Substitutions in a nanobody against a Brevundimonas CopC domain-containing protein

Target sequence: MSAQEHAAMPAAPASGIVTVPADNAMLSAAPQTFSATFPHAMTLKSLTVTGPATDTVNVEIAASTAPQMTVTTPLPTLAPGSYSAAWTATGSDGHEMNGTVRFMVH

Starting nanobody: QVQLQESGGGLVQAGGSLRLSCAASGSIFRIETMGWYRQAPGKQRELVAHSNSGDNTQYADSVKGRFTISRDNAKNTVYLQMNSLKPEDTAVYYCNALIRLRGGRLKLYWGQGTQVTVSS

The two are predicted to dock like this:
């Protein structure tokens, strides 16, 4: 691979889905949003954030939005600690996807 | 149960200003976050500005220095002050809020959107 290709874009994860925070990210500040970029347009169905001592926050989605290549949702305020964010999404054809992202807030 | 209502959109000349409002009503225990997103025709919806309960804010790079998000927690209302508007800011603007309901559930709500049109 050329140096240009290494510098132009971050490598896509094996799923082809890029998240912010990235899986296994070590963050100096709590993220205020969670985003996922898909290979085709999707609607986010759910997001469950599990923090220290297995405390869980379920973010229910009140109404669907039109499918987007990148979906972004706000997060509640997160204290320093280790977190796991489990998400589910559906495409316009009813295809479902899910994933889990782990990150740490210092 | 909970509704978000945007207002303040309209037509404005380039260089002008607008202030958007979004009021949340219904059975609300606490609003965790409020934010503004926009979608121009043929484009993906994008975050414009976000505010959490700790007064931390986040802005899209394209609006930094021109737009300011603020909240009035007594009125459950978020504002977006938009200065130095450009034709590129033309979009439907949506508010959203992450709201803790009186049953303890945490739920994400979206408004219906308000049109902002910036003429050159």
């Amino acid at each position: 691979m050329s140096a240009q290709e290494h510098a132009a874009m971050p490598a896509a994860p094996a799923s082809g889905i890029v998240t912010v925070p990235a899986d296994n990210a070590m963050l100096s500040a709590a993220p205020q949003t969670f985003s996922a970029t898909f290979p085709h347009a999707m609607t986010l169905k759910s997001l469950t954030v599990t923090g220290p001592a297995t405390d869980t926050v379920n973010v229910e989605i009140a109404a669907s939005t039109a499918p987007q290549m990148t979906v972004t949702t706000p997060l509640p305020t997160l204290a320093p600690g280790s977190y796991s964010a489990a998400w589910t999404a559906t495409g316009s054809d009813g295809h479902e996807m899910n994933g889990t992202v782990r990150f740490m807030v210092h | 149960q909970v509704q978000l209502q945007e207002s303040g959109g309209g037509l404005v000349q380039a260089g002008g200003s607008l202030r958007l409002s979004c009021a949340a009503s219904g059975s609300i225990f606490r609003i965790e976050t409020m934010g503004w997103y926009r979608q121009a025709p043929g484009k993906q919806r994008e975050l414009v500005a976000h505010s959490n309960s700790g007064d931390n804010t986040q802005y899209a790079d394209s609006v930094k220095g021109r737009f300011t998000i603020s909240r009035d927690n007594a009125k459950n209302t978020v504002y977006l002050q938009m200065n130095s508007l450009k034709p590129e800011d033309t979009a439907v603007y949506y508010c959203n809020a992450l709201i803790r309901l009186r049953g303890g559930r945490l739920k994400l709500y979206w408004g219906q959107g308000t049109q902002v049109t910036v003429s050159s």

The site lay along the target's strands near V57 to I61 and T70 to P74, and the adjoining loops. The binder's CDR3 paired backbone to backbone with target E60 and A62, while binder L98 rested on target V59, P74, L75 and P76. CDR2 met target Q32, and framework residues reached target T65 to T72. Both chains are numbered sequentially, without an antibody scheme.

All structures and binding outcomes were predictions from a computational model, and none was measured. Each variant was built on and compared with the best design so far, called the reference.

The first variant, E to D at position 32 in CDR1 with N to E at position 56 in CDR2, was favored by the calculation. Binder E32 had made no stable contact, whereas the shorter D32 hydrogen-bonded to target T77, including its backbone. Binder N52 and S53 also engaged T77, while position 56 still only grazed target Q32. The new bonds plausibly outweighed the CDR3 contacts lost at target A62, though neither substitution was tested alone. This became the reference.

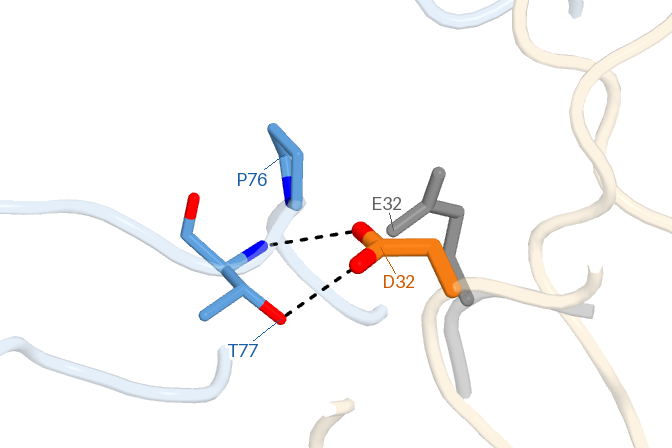
E to D at position 32 beside target P76 and T77, with the old side chain gray, the new one orange and target residues blue. Each close-up shows one of several predicted models, with close polar atoms joined by dashes; the text goes by what most predictions agree on, which may be fewer bonds.

N to L at position 52 in CDR2 was predicted to be strongly deleterious. The asparagine had lain against target T77, but leucine settled on target Q32, and binder D32 lost its bonds to T77. A small polar side chain probably suited this hydrogen-bonded corner better than a hydrocarbon.

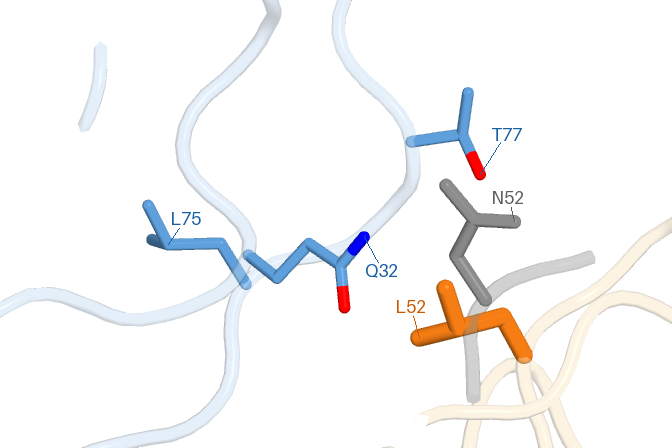
N to L at position 52, with target Q32, L75 and T77.

D to Q at position 32 with K to Y at position 107 in CDR3 came out behind in the prediction. Glutamine made neither of the aspartate's bonds to target T77. Tyrosine still lay against target E60 and A62 but, lacking a charge, gave up the lysine's salt bridge to E60. Either loss could have mattered.

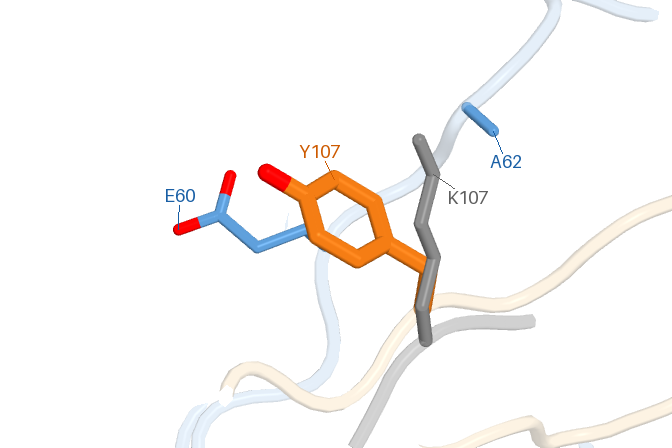
K to Y at position 107, with target E60 and A62.

E to Q at position 56 was predicted to be neutral. Both side chains only brushed target Q32, so the negative charge appeared dispensable. The reference kept E56.

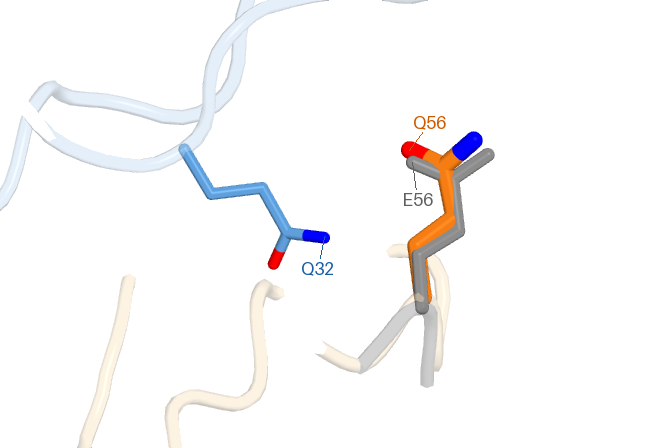
E to Q at position 56, with target Q32.

L to A at position 106 in CDR3 gave a better predicted binder. Leucine had touched target V57 and P76. Alanine sat against target V59, kept the backbone bond to E60 and added one to N58. Binder G104 also paired with N58, and binder R100 reached V57. The smaller side chain seemed to let CDR3 pair further along the target strand, although binder L98 lost some packing. A106 joined the reference.

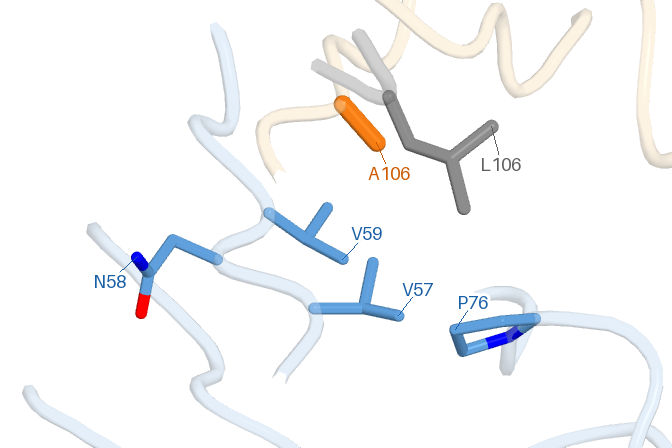
L to A at position 106, with target V57, N58, V59 and P76.

E to G at position 56 left the prediction essentially unchanged. The position remained at the fringe of target Q32, which lost a hydrogen bond from the backbone of binder T57 and gained one from binder N52. Glycine was not adopted.

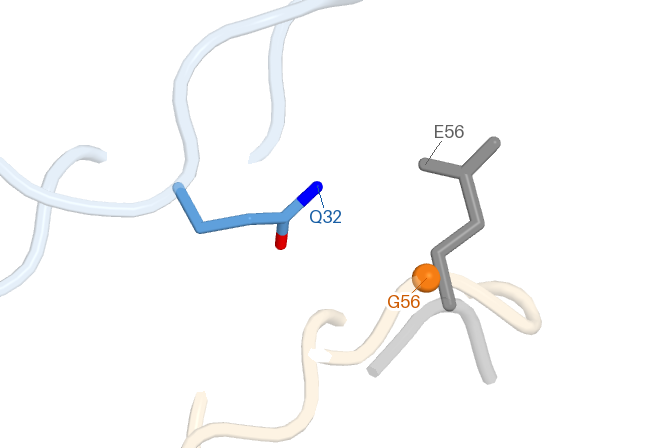
E to G at position 56, with target Q32.

S to T at position 51 with N to H at position 52 was heavily disfavored by the calculation. Position 51 had little contact before or after. Histidine, like leucine earlier, left target T77 for Q32, and binder S53 lost its bonds to T77. The resemblance pointed toward position 52, but the threonine could also have contributed.

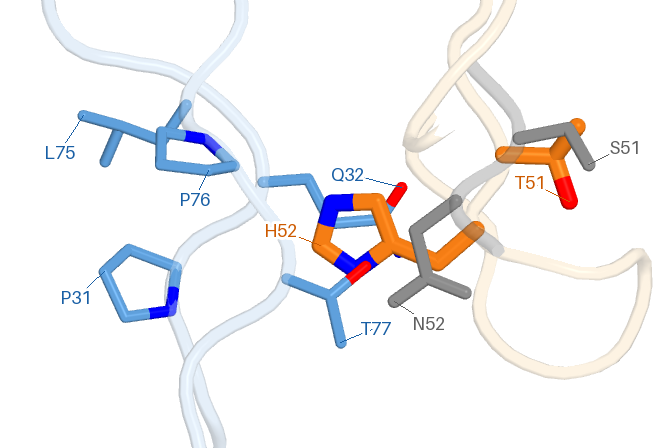
S to T at position 51 and N to H at position 52, with target P31, Q32 and L75 to T77.

With E to W at position 56, the nanobody was a poorer predicted binder. The large ring packed against target A29 and Q32, where glutamate had hardly reached, and binder T57 lost its backbone bond to Q32. The glycine variant had lost that bond without penalty, so the contacts did not fully explain the result.

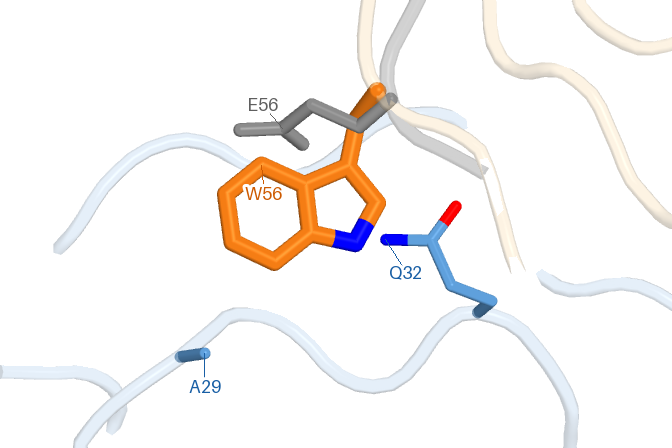
E to W at position 56, with target A29 and Q32.

S to D at position 51 came out far behind in the prediction. Serine had only skimmed target Q32, and aspartate made no lasting contact. However, binder N52 and S53 let go of target T77, and binder T57 lost its bond to Q32. The serine may have mattered indirectly, by supporting the shape of CDR2.

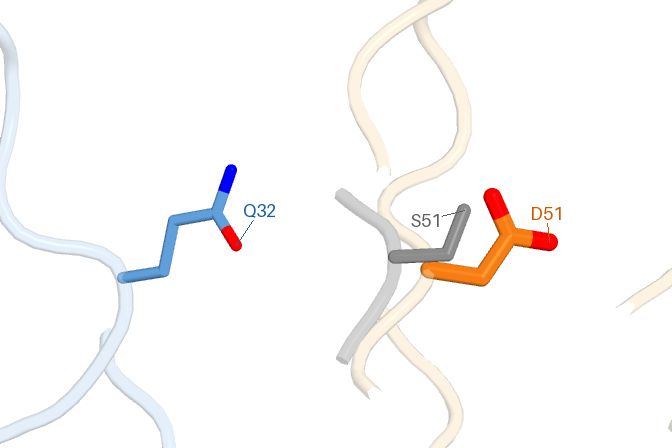
S to D at position 51, with target Q32.

L to T at position 108 in CDR3 was predicted to be beneficial. Threonine kept the backbone pairing with target E60 and the packing on P74, and added a hydrogen bond to the backbone of A62. Binder N96 and L98 also regained target P74. A compact side chain with a hydroxyl seemed to suit a spot between a proline ring and exposed backbone. T108 was carried forward.

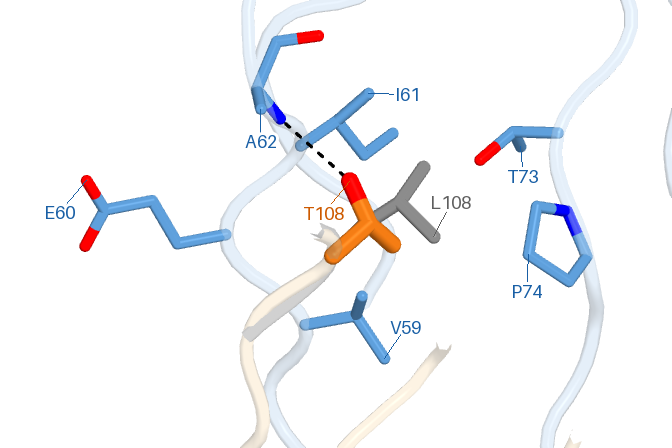
L to T at position 108, with target V59 to A62, T73 and P74.

E to R at position 56 with T back to L at position 108 was disfavored by the calculation. Arginine touched target Q32 and bonded to the backbone of A30, but leucine gave up the bond to target A62, and binder H50 lost its bond to Q32. The reversal at 108 was the likelier cause, given the preceding variant.

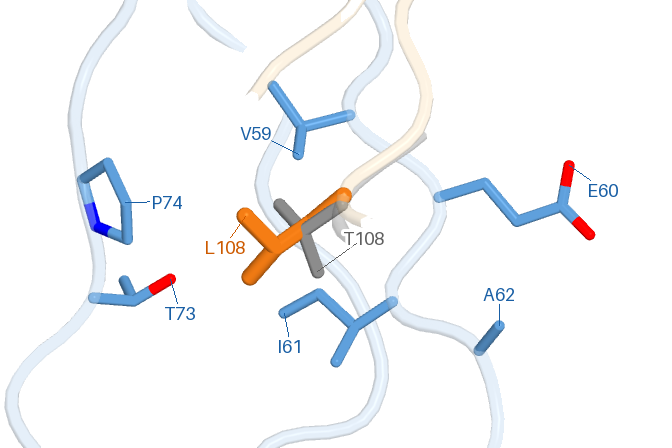
T to L at position 108, with target V59 to A62, T73 and P74.

T to H at position 57 in CDR2 made no appreciable difference to the prediction. Both residues bonded to target Q32 through their backbone, which presumably left the side chain free to vary. The reference stood.

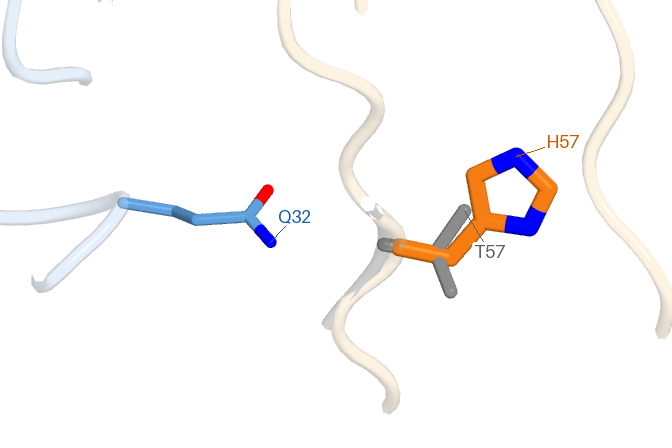
T to H at position 57, with target Q32.

N to T at position 52 with L to N at position 98 in CDR3 produced a much poorer predicted binder. The model could not place it reliably, so no new contacts could be read. Binder N52 had touched target T77, and L98 had covered target V59, P74, L75 and P76. A polar amide would be expected to suit that nonpolar patch badly, but the two effects could not be separated.

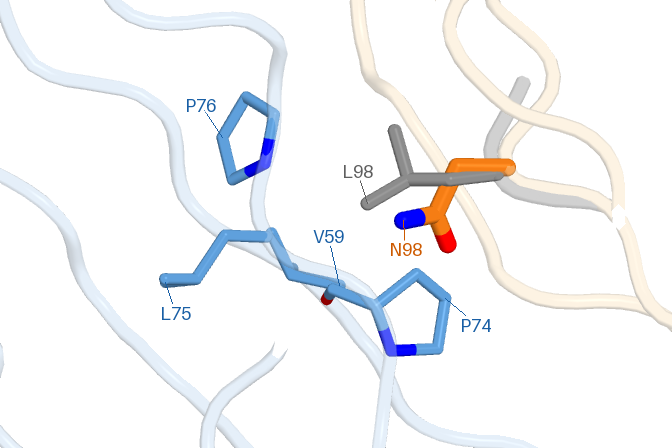
L to N at position 98, laid onto the earlier design's pose, with target V59, P74, L75 and P76.

L to T at position 98 was strongly disfavored by the calculation. Threonine lost target V59 and only grazed P74, L75 and P76, and contacts gained elsewhere did not compensate. It was probably too short and too polar to cover the patch.

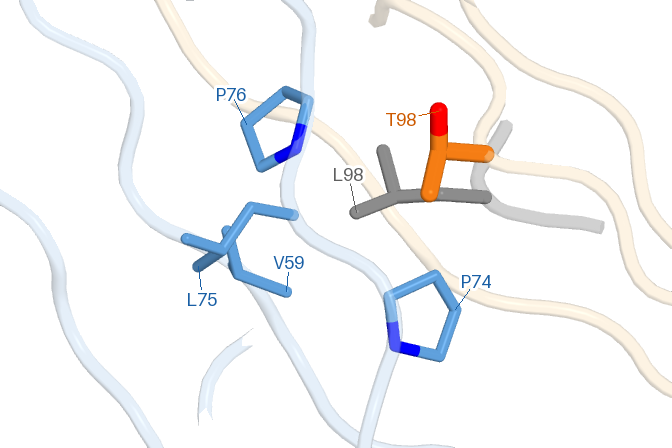
L to T at position 98, with target V59, P74, L75 and P76.

L to P at position 98 also fell far behind in the prediction, with no dependable model of the complex. Proline is nonpolar, but it lacks leucine's reach and constrains the backbone, either of which could have undone the packing on the same patch.

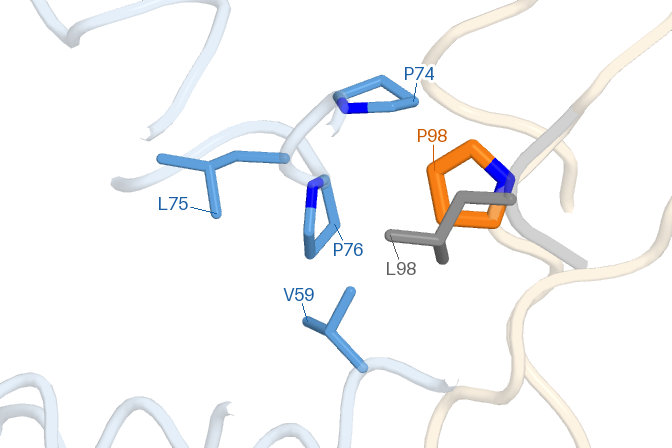
L to P at position 98, with target V59, P74, L75 and P76.

E to R at position 56, this time alone, was predicted to be neutral and was not kept. Arginine again bonded to the backbone of target A30, a contact glutamate lacked, without evident benefit. This supported attributing the earlier pair's decline to the loss of binder T108.

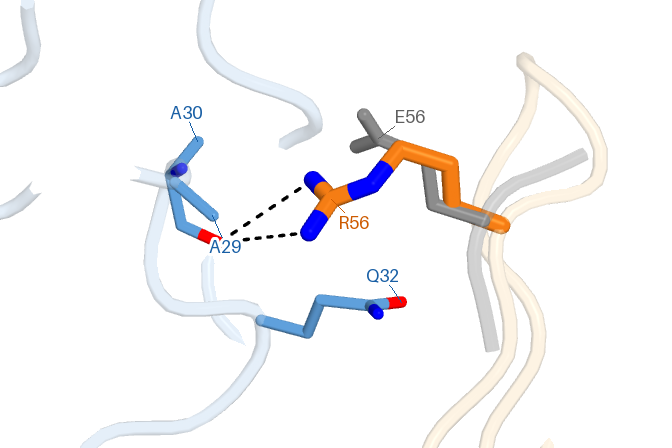
E to R at position 56, with target A29, A30 and Q32.

D to Y at position 32 with R to Y at position 100 in CDR3 was predicted to be severely deleterious. No trustworthy arrangement emerged. Binder D32 had packed against target P76 and T77 and bonded to T77, while R100 had rested on target V57. The aromatic rings may have fitted these places poorly, but neither could be singled out.

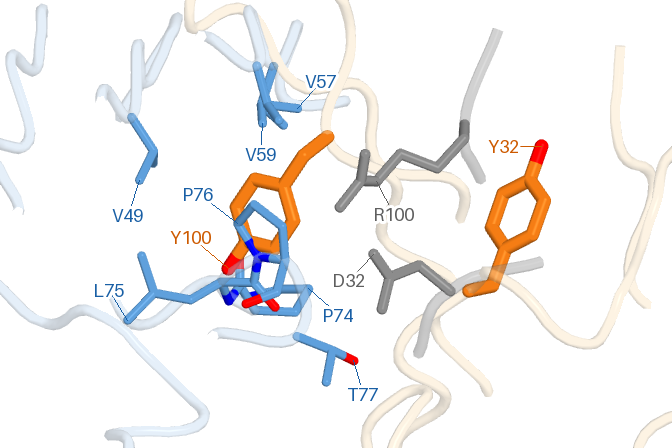
D to Y at position 32 and R to Y at position 100, laid onto the earlier design's pose, with target V57, V59 and P74 to T77.

G to N at position 104 in CDR3 came out level with the reference in the prediction. The backbone pairing with target N58 survived, so glycine's flexibility did not appear essential. The reference kept G104.

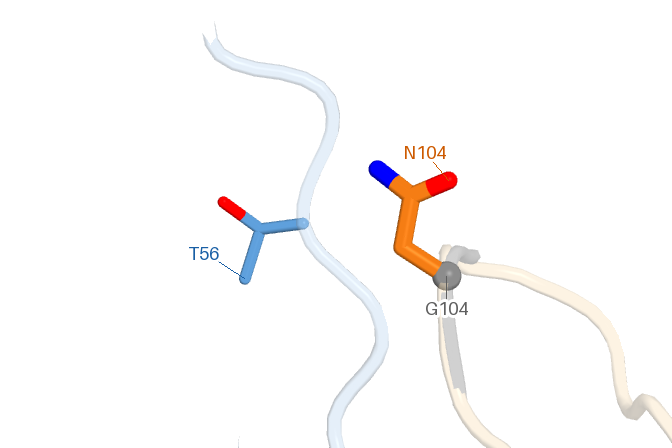
G to N at position 104, with target T56.

The best design overall carried E to D at position 32, N to E at position 56, L to A at position 106 and L to T at position 108. It was a far better predicted binder than the start, with a confidently modelled interface.

Final nanobody: QVQLQESGGGLVQAGGSLRLSCAASGSIFRIDTMGWYRQAPGKQRELVAHSNSGDETQYADSVKGRFTISRDNAKNTVYLQMNSLKPEDTAVYYCNALIRLRGGRAKTYWGQGTQVTVSS

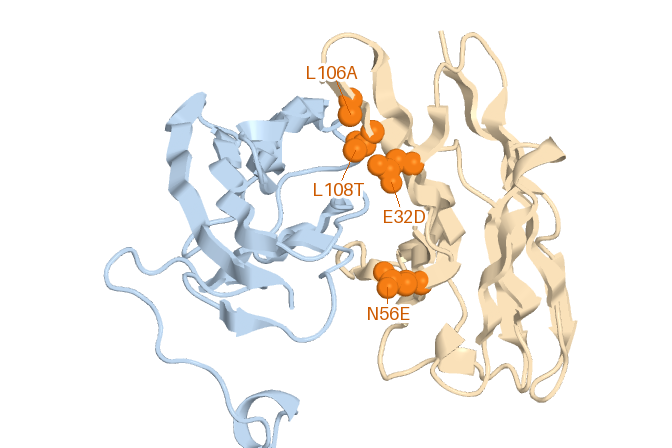
The final complex, with the target pale blue, the binder pale orange and the side chains that differ from the start as orange spheres.

Taken together, the predictions favored leucine at binder position 98, covering the nonpolar patch of target V59, P74, L75 and P76, over shorter or polar replacements. They favored CDR3 backbone pairing with target N58 and E60, with a small alanine at binder position 106 and a threonine at 108 bonding to the backbone of target A62. Around target T77 they favored the short polar side chains of binder D32, N52 and S53, although D32 was never changed alone and S53 never changed at all. Binder positions 57 and 104, which bonded through their backbones, each tolerated the substitution tried, and position 56 tolerated glutamine, glycine and arginine. The changes to avoid, by these calculations, were tryptophan at binder position 56, aspartate at 51, and leucine or probably histidine at 52.